Q: The target is a HEAT repeat-containing protein from Marinilabiliaceae, or possibly one domain of it.

Target sequence: MNGEVEYFYDMNEEELFQKIESCNSKQQALFLAGHIAKNKPLIELIFALMEDPKHKKAWKAAWVLDHIYQDNPNLINTYVNKMINLFMLSDNDSTRRILGKLLSFYDITEKVDGNFVNTCFDLLQHESVAVAVKVHAMQLLFNISQTYPELRAELKLIIEEQTNNNTIAFKARAKRLLRKL

Starting binder: MSSWLRRRYEEYARIYPAVRKELSPEDRAEYEEEAAEFEAKPDEGFTIAEVARLSALVVRFLERAQ

A: All structures and binding effects here are computed rather than measured, so they may be mistaken.

Q: What do the binder mutations E44I and V59F do in the first trial?

A: Predicted binding is reduced. Loop position 44 only grazes the target's N115 with either side chain. On helix 3, V59 rests against the target's A153 and E154, while the larger phenylalanine keeps A153 but trades E154 for L157. That trade may be the cost, though neither mutation is tested alone. The starting design remains the parent, the best design so far, on which the next trial builds.

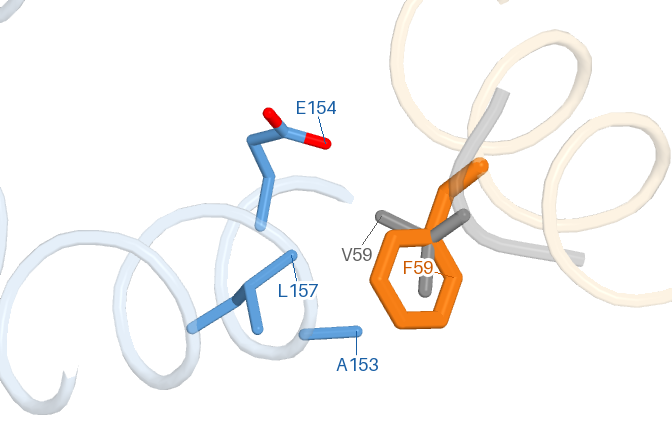
V59F is shown with the old side chain in gray, the new one in orange and target residues A153, E154 and L157 in blue. Throughout, dashed lines are the polar contacts of just the one model drawn; the text counts only contacts that most of the models share.

Q: What about A49N?

A: It is predicted to be deleterious. A49, on helix 3, brushes the target's Y148, and with asparagine the binder has no reliable placement. A larger polar group may fit poorly beside that ring, and asparagine also favors helices less than alanine does.

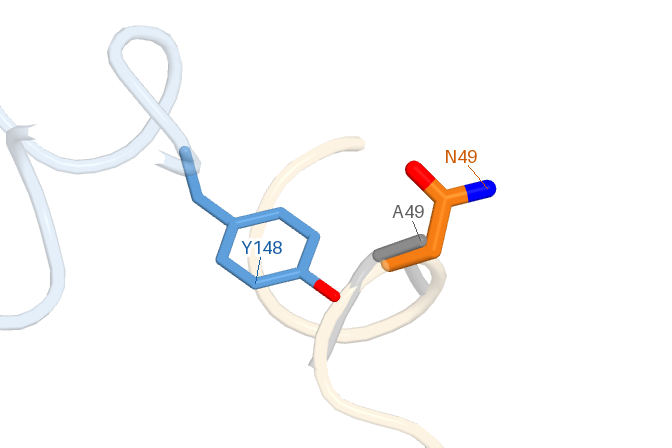
A49N is shown beside the target's Y148.

Q: How do R8D and I48Q fare?

A: Predicted binding is much weaker. In the parent, R8 on helix 1 forms a salt bridge with the target's E154, and I48 on helix 3 nestles among the target's V112, D113, V117, I144 and Y148. The variant's position is uncertain. Aspartate could repel E154, and glutamine brings a polar group to a largely hydrophobic patch, so either could be responsible.

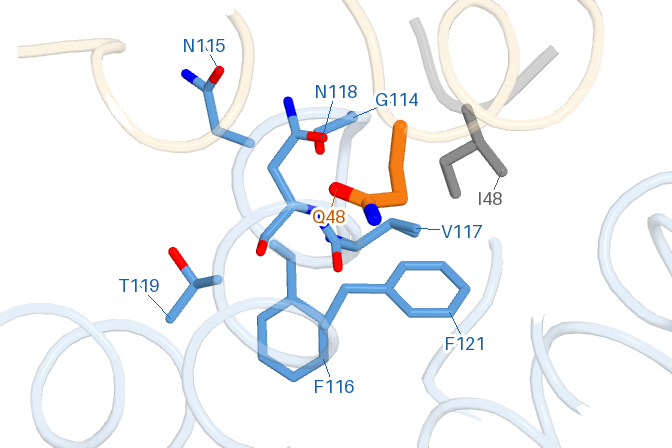
I48Q is laid onto the parent's pose near target residues G114, V117 and N118.

Q: What happens with S55N?

A: The modelled interface deteriorates. S55 on helix 3 lies against the target's E154, and asparagine keeps that contact while adding a hydrogen bond to it. The binder's R14, I15 and Y16 also pick up target contacts. These gains do not explain the result.

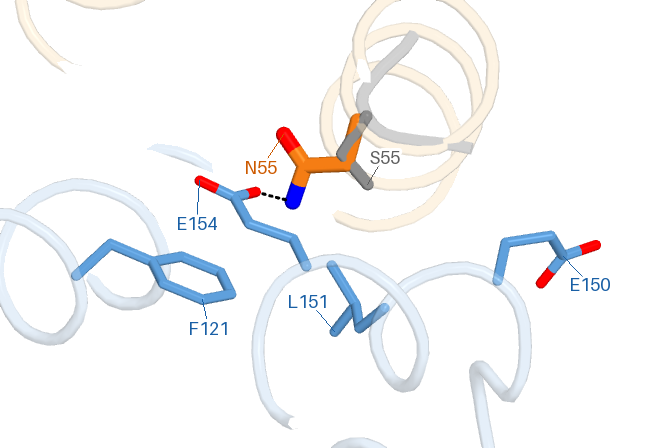
S55N is shown with target residues F121, E150, L151 and E154.

Q: And R8F with I48Y?

A: The binder is far less likely to bind, by the model, and its pose is unresolved. Phenylalanine cannot replace the salt bridge to the target's E154, and tyrosine may be too bulky for the patch that holds I48. The two effects cannot be separated.

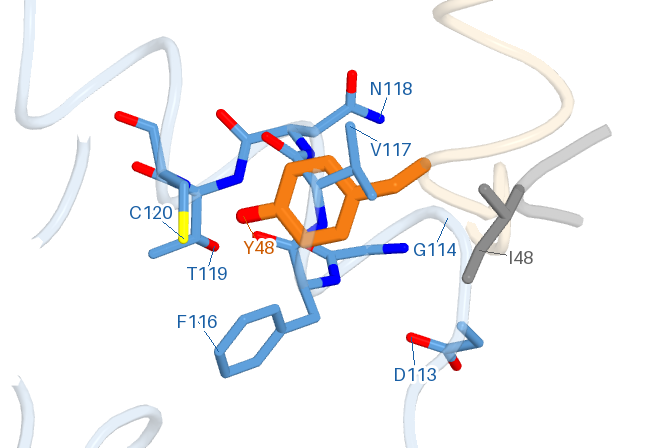
I48Y is overlaid on the parent's pose near target residues D113, G114 and V117.

Q: What comes of F46T and A52K?

A: Predicted binding is greatly reduced, with no dependable pose. The binder's loop residue F46 makes a backbone-to-backbone hydrogen bond with the target's G114, which threonine could in principle keep. A52 on helix 3 sits against the target's E150 and L151, where a long lysine may lack room.

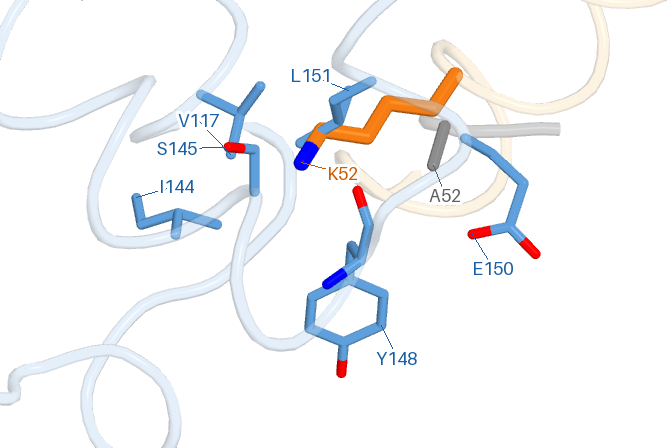
A52K is laid onto the parent's pose among target residues Y148, E150 and L151.

Q: How about E44S with A52R?

A: The pair is predicted to be strongly deleterious, and the binder cannot be placed with confidence. The parent's E44 only skims the target, so suspicion falls on the more closely packed position 52. Arginine might seem a good partner for the target's E150, but its size may outweigh any attraction.

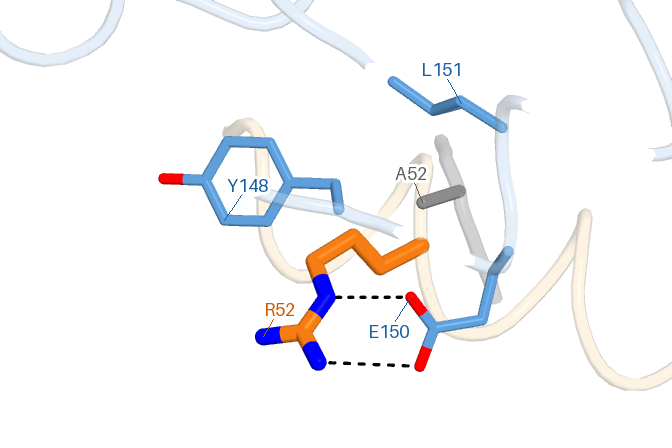
A52R is shown with target residues Y148, E150 and L151.

Q: What do R8F, I48G, A49G and R53T do together?

A: The modelled interface deteriorates sharply, leaving no clear pose. The binder gives up the charge that pairs with the target's E154, the side chain that fills the hydrophobic patch, and residues lightly touching the target's Y148 and E150. Adjacent glycines may also loosen helix 3.

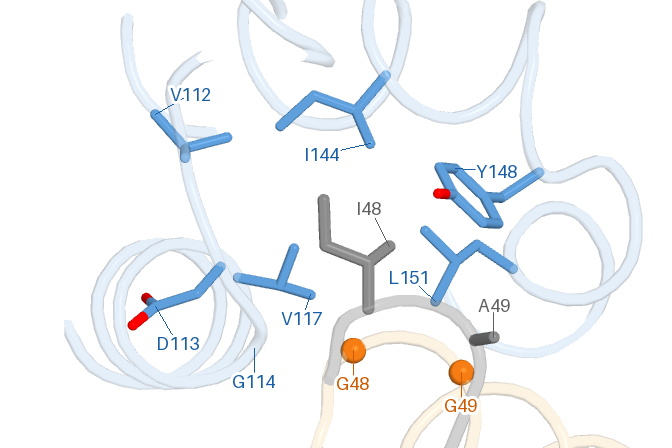
I48G and A49G are overlaid on the parent's pose near target residues V112, V117, I144 and Y148.

Q: What does S3A do?

A: Predicted binding is improved, and this variant becomes the parent. Neither residue makes a lasting target contact from this loop just before helix 1. A salt bridge appears elsewhere, between the binder's R14 and the target's E127, but the contacts do not show how the mutation would cause it.

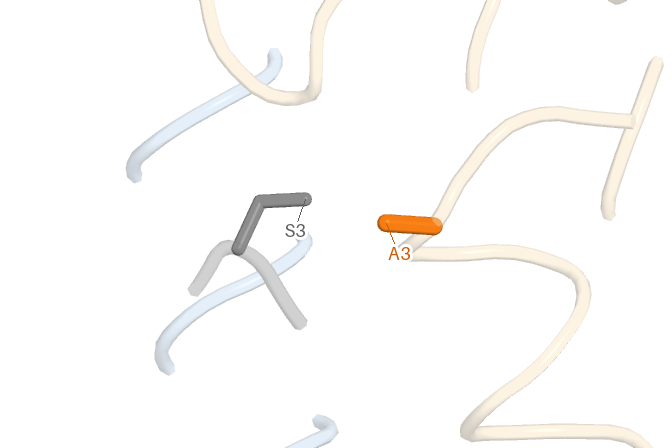
S3A is shown with the old binder laid onto the new pose and no target residue close enough to draw.

Q: And A52I alone?

A: Predicted binding is much weaker. In this parent, alanine fits against the target's Y148, E150 and L151, whereas isoleucine leaves the binder's placement in doubt. Since a hydrophobic replacement fares poorly, as the variants with charged ones do, limited space is the likely reason.

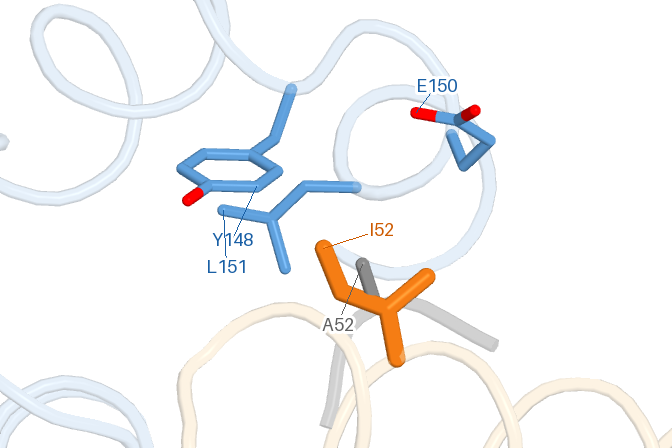
A52I is shown with target residues Y148, E150 and L151.

Q: What follows from L5I and A13V?

A: The binder is more likely to bind, by the model, and both helix 1 mutations are carried forward. L5 has no stable target contact, but I5 leans on the target's N118. Position 13 makes no steady contact either way. The new packing may help, though it is not isolated, and the binder's R8 and R14 lose contacts with the target's F121 and E127, respectively.

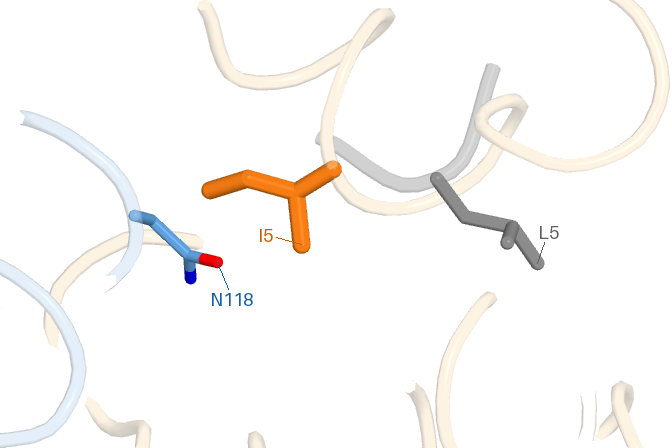
L5I is shown beside the target's N118.

Q: How do A3S, I48V, A56S and R60K fare?

A: The modelled interface improves, making this the new parent. The restored S3 grazes the target's N118 and D122, and V48 keeps the hydrophobic patch except for I144. On helix 3, S56 meets the target's E150 more fully than alanine does, while position 60 stays out of steady contact.

The pose also shifts. The binder's W4 gains packing on the target's V117 and backbone hydrogen bonds to N118 and D122, while the binder's R8 lets go of N118 and its Y12 of E154. Better seating of helix 1 may explain the gain, but no single mutation can be credited.

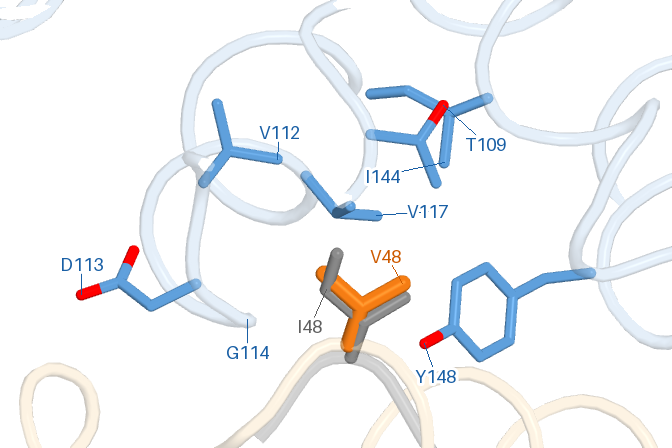
I48V is shown among target residues V112, D113, V117, I144 and Y148.

Q: What about R7F, E44G, F46M and A52N?

A: Together they are predicted to be strongly deleterious, and no trustworthy pose emerges. R7 on helix 1 makes a salt bridge with the target's D122 and a hydrogen bond with Q125, neither of which a phenylalanine side chain can supply. Asparagine may also crowd position 52, and the loop mutations' share is unknown.

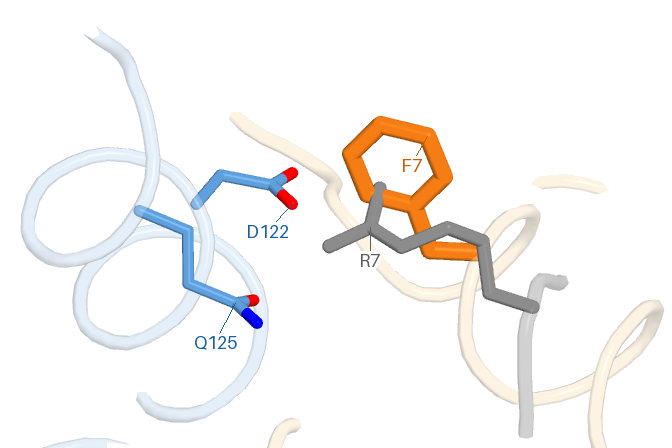
R7F is laid onto the parent's pose beside target residues D122 and Q125.

Q: What happens with W4R, D43N, F46S and S56H?

A: Predicted binding is reduced. R4 forms a salt bridge with the target's E154 and still touches F121, but lacks tryptophan's packing on V117 and N118 and its backbone hydrogen bonds. The binder's I5 and R7 also lose their links to N118 and D122, so a looser helix 1 is a plausible cause. Position 43 loses its faint contacts, while S46 keeps the backbone bond to the target's G114 and H56 stays against E150.

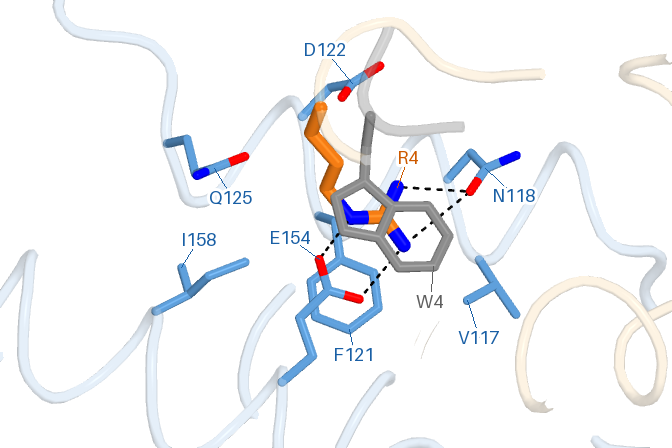
W4R is shown with target residues V117, N118, F121, D122 and E154.

Q: And I5L, E44D, V48I and K60R?

A: Predicted binding is weaker. L5 keeps the contacts with the target's N118, D44 settles against N115, I48 regains I144, and R60 has no steady partner. The binder's W4 does lose the target's V117, but otherwise the contacts offer little explanation.

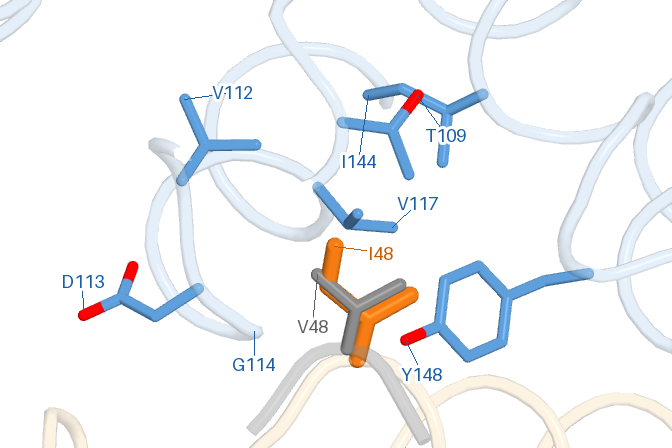
V48I is shown among target residues V112, V117, I144 and Y148.

Q: What do S3I, R8V, F46A and V59A do?

A: The modelled interface deteriorates greatly. V8 loses arginine's salt bridge to the target's E154. I3 presses on the target's N118, while the pose moves and the binder's W4 loses its hold on V117 and N118. A46 retains the backbone bond, and A59 touches the target's A153 and E154. The helix 1 losses may matter most, even though the binder's R7 now pairs with E154.

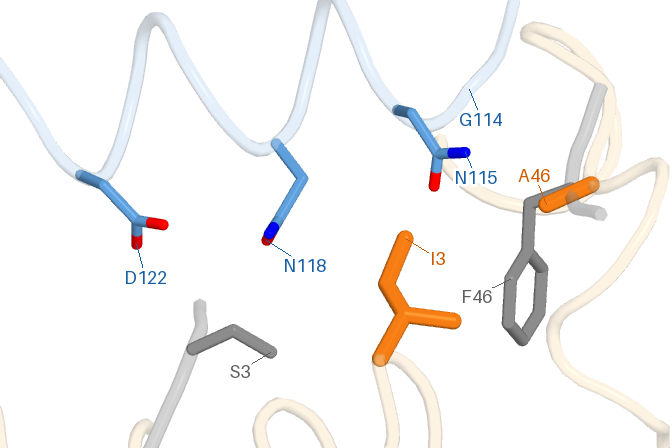
F46A and S3I are shown with target residues G114, N115, N118 and D122.

Q: How about I5M, F46M, V51I and A52E?

A: The binder is much less likely to bind, by the model, and finds no convincing position. In the parent, V51 on helix 3 lies against the target's G114 and V117, and A52 against Y148 and L151. Enlarging both may crowd that face, and glutamate could repel the target's E150. The methionines' effects cannot be separated out.

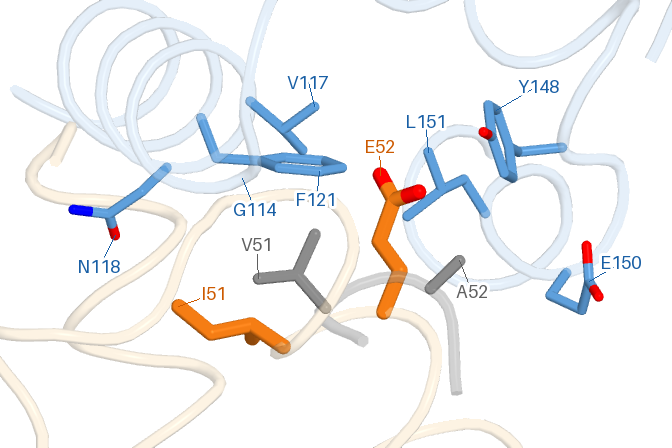
A52E and V51I are overlaid on the parent's pose near target residues G114, V117, Y148, E150 and L151.

Q: What comes of I5Q and S55Y?

A: Predicted binding is greatly reduced. Q5 leaves the target's N118 and only brushes Q125. Where S55 makes glancing contacts, tyrosine reaches the target's F121 and E154 and hydrogen bonds to N118. The pose changes and the binder's W4 loses contacts with V117 and N118, suggesting that the new ring competes for its space, although I5Q may contribute.

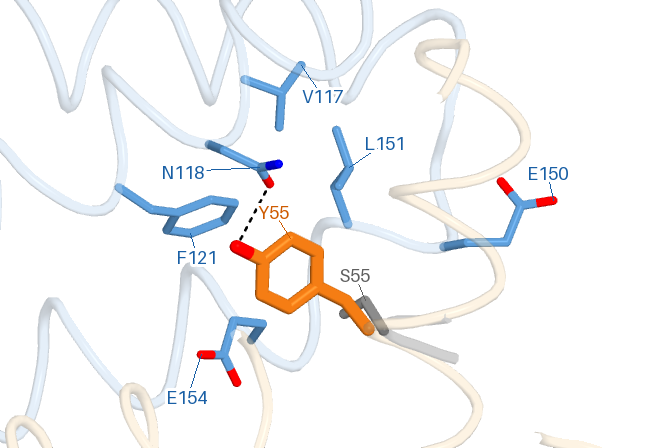
S55Y is shown with target residues V117, N118, F121 and E154.

Q: Which design is best overall?

A: It is the design from the twelfth trial, which differs from the start by L5I, A13V, I48V, A56S and R60K. Its predicted binding is much stronger than the starting design's, and its interface is modelled with confidence.

Final binder: MSSWIRRRYEEYVRIYPAVRKELSPEDRAEYEEEAAEFEAKPDEGFTVAEVARLSSLVVKFLERAQ

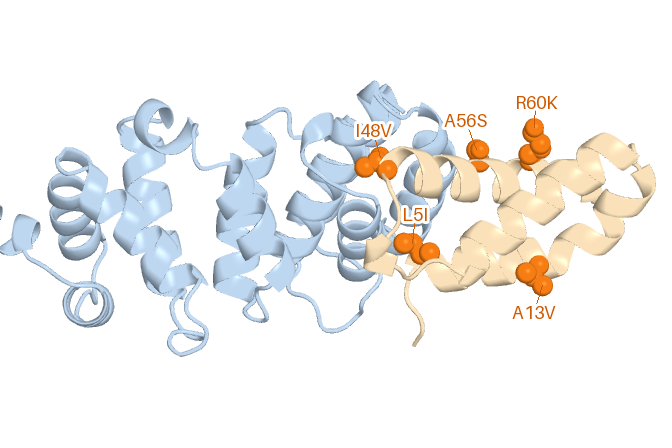
The final complex shows the target in pale blue, the binder in pale orange and side chains that differ from the start as orange spheres.

Q: What does this target want from a binder?

A: On helix 1, the predictions favor a large aromatic W4 against the target's V117, N118 and F121, a branched I5 on N118, and positive R7 and R8 facing the target's D122 and E154. The binder's loop position 46 bonds to the target's G114 through its backbone, a contact that survives with serine or alanine.

On helix 3, they favor compact side chains: aliphatic V48 and V51 around the target's V117, tiny A52 against Y148 and L151, serines at 55 and 56, and V59 on the target's A153.

Above all, they argue against enlarging A52, and also against asparagine at 49 or 55. Removing the arginines at 7 or 8, or putting glutamine, tyrosine or glycine at 48, looks unfavorable too, though that evidence comes only from combined mutations.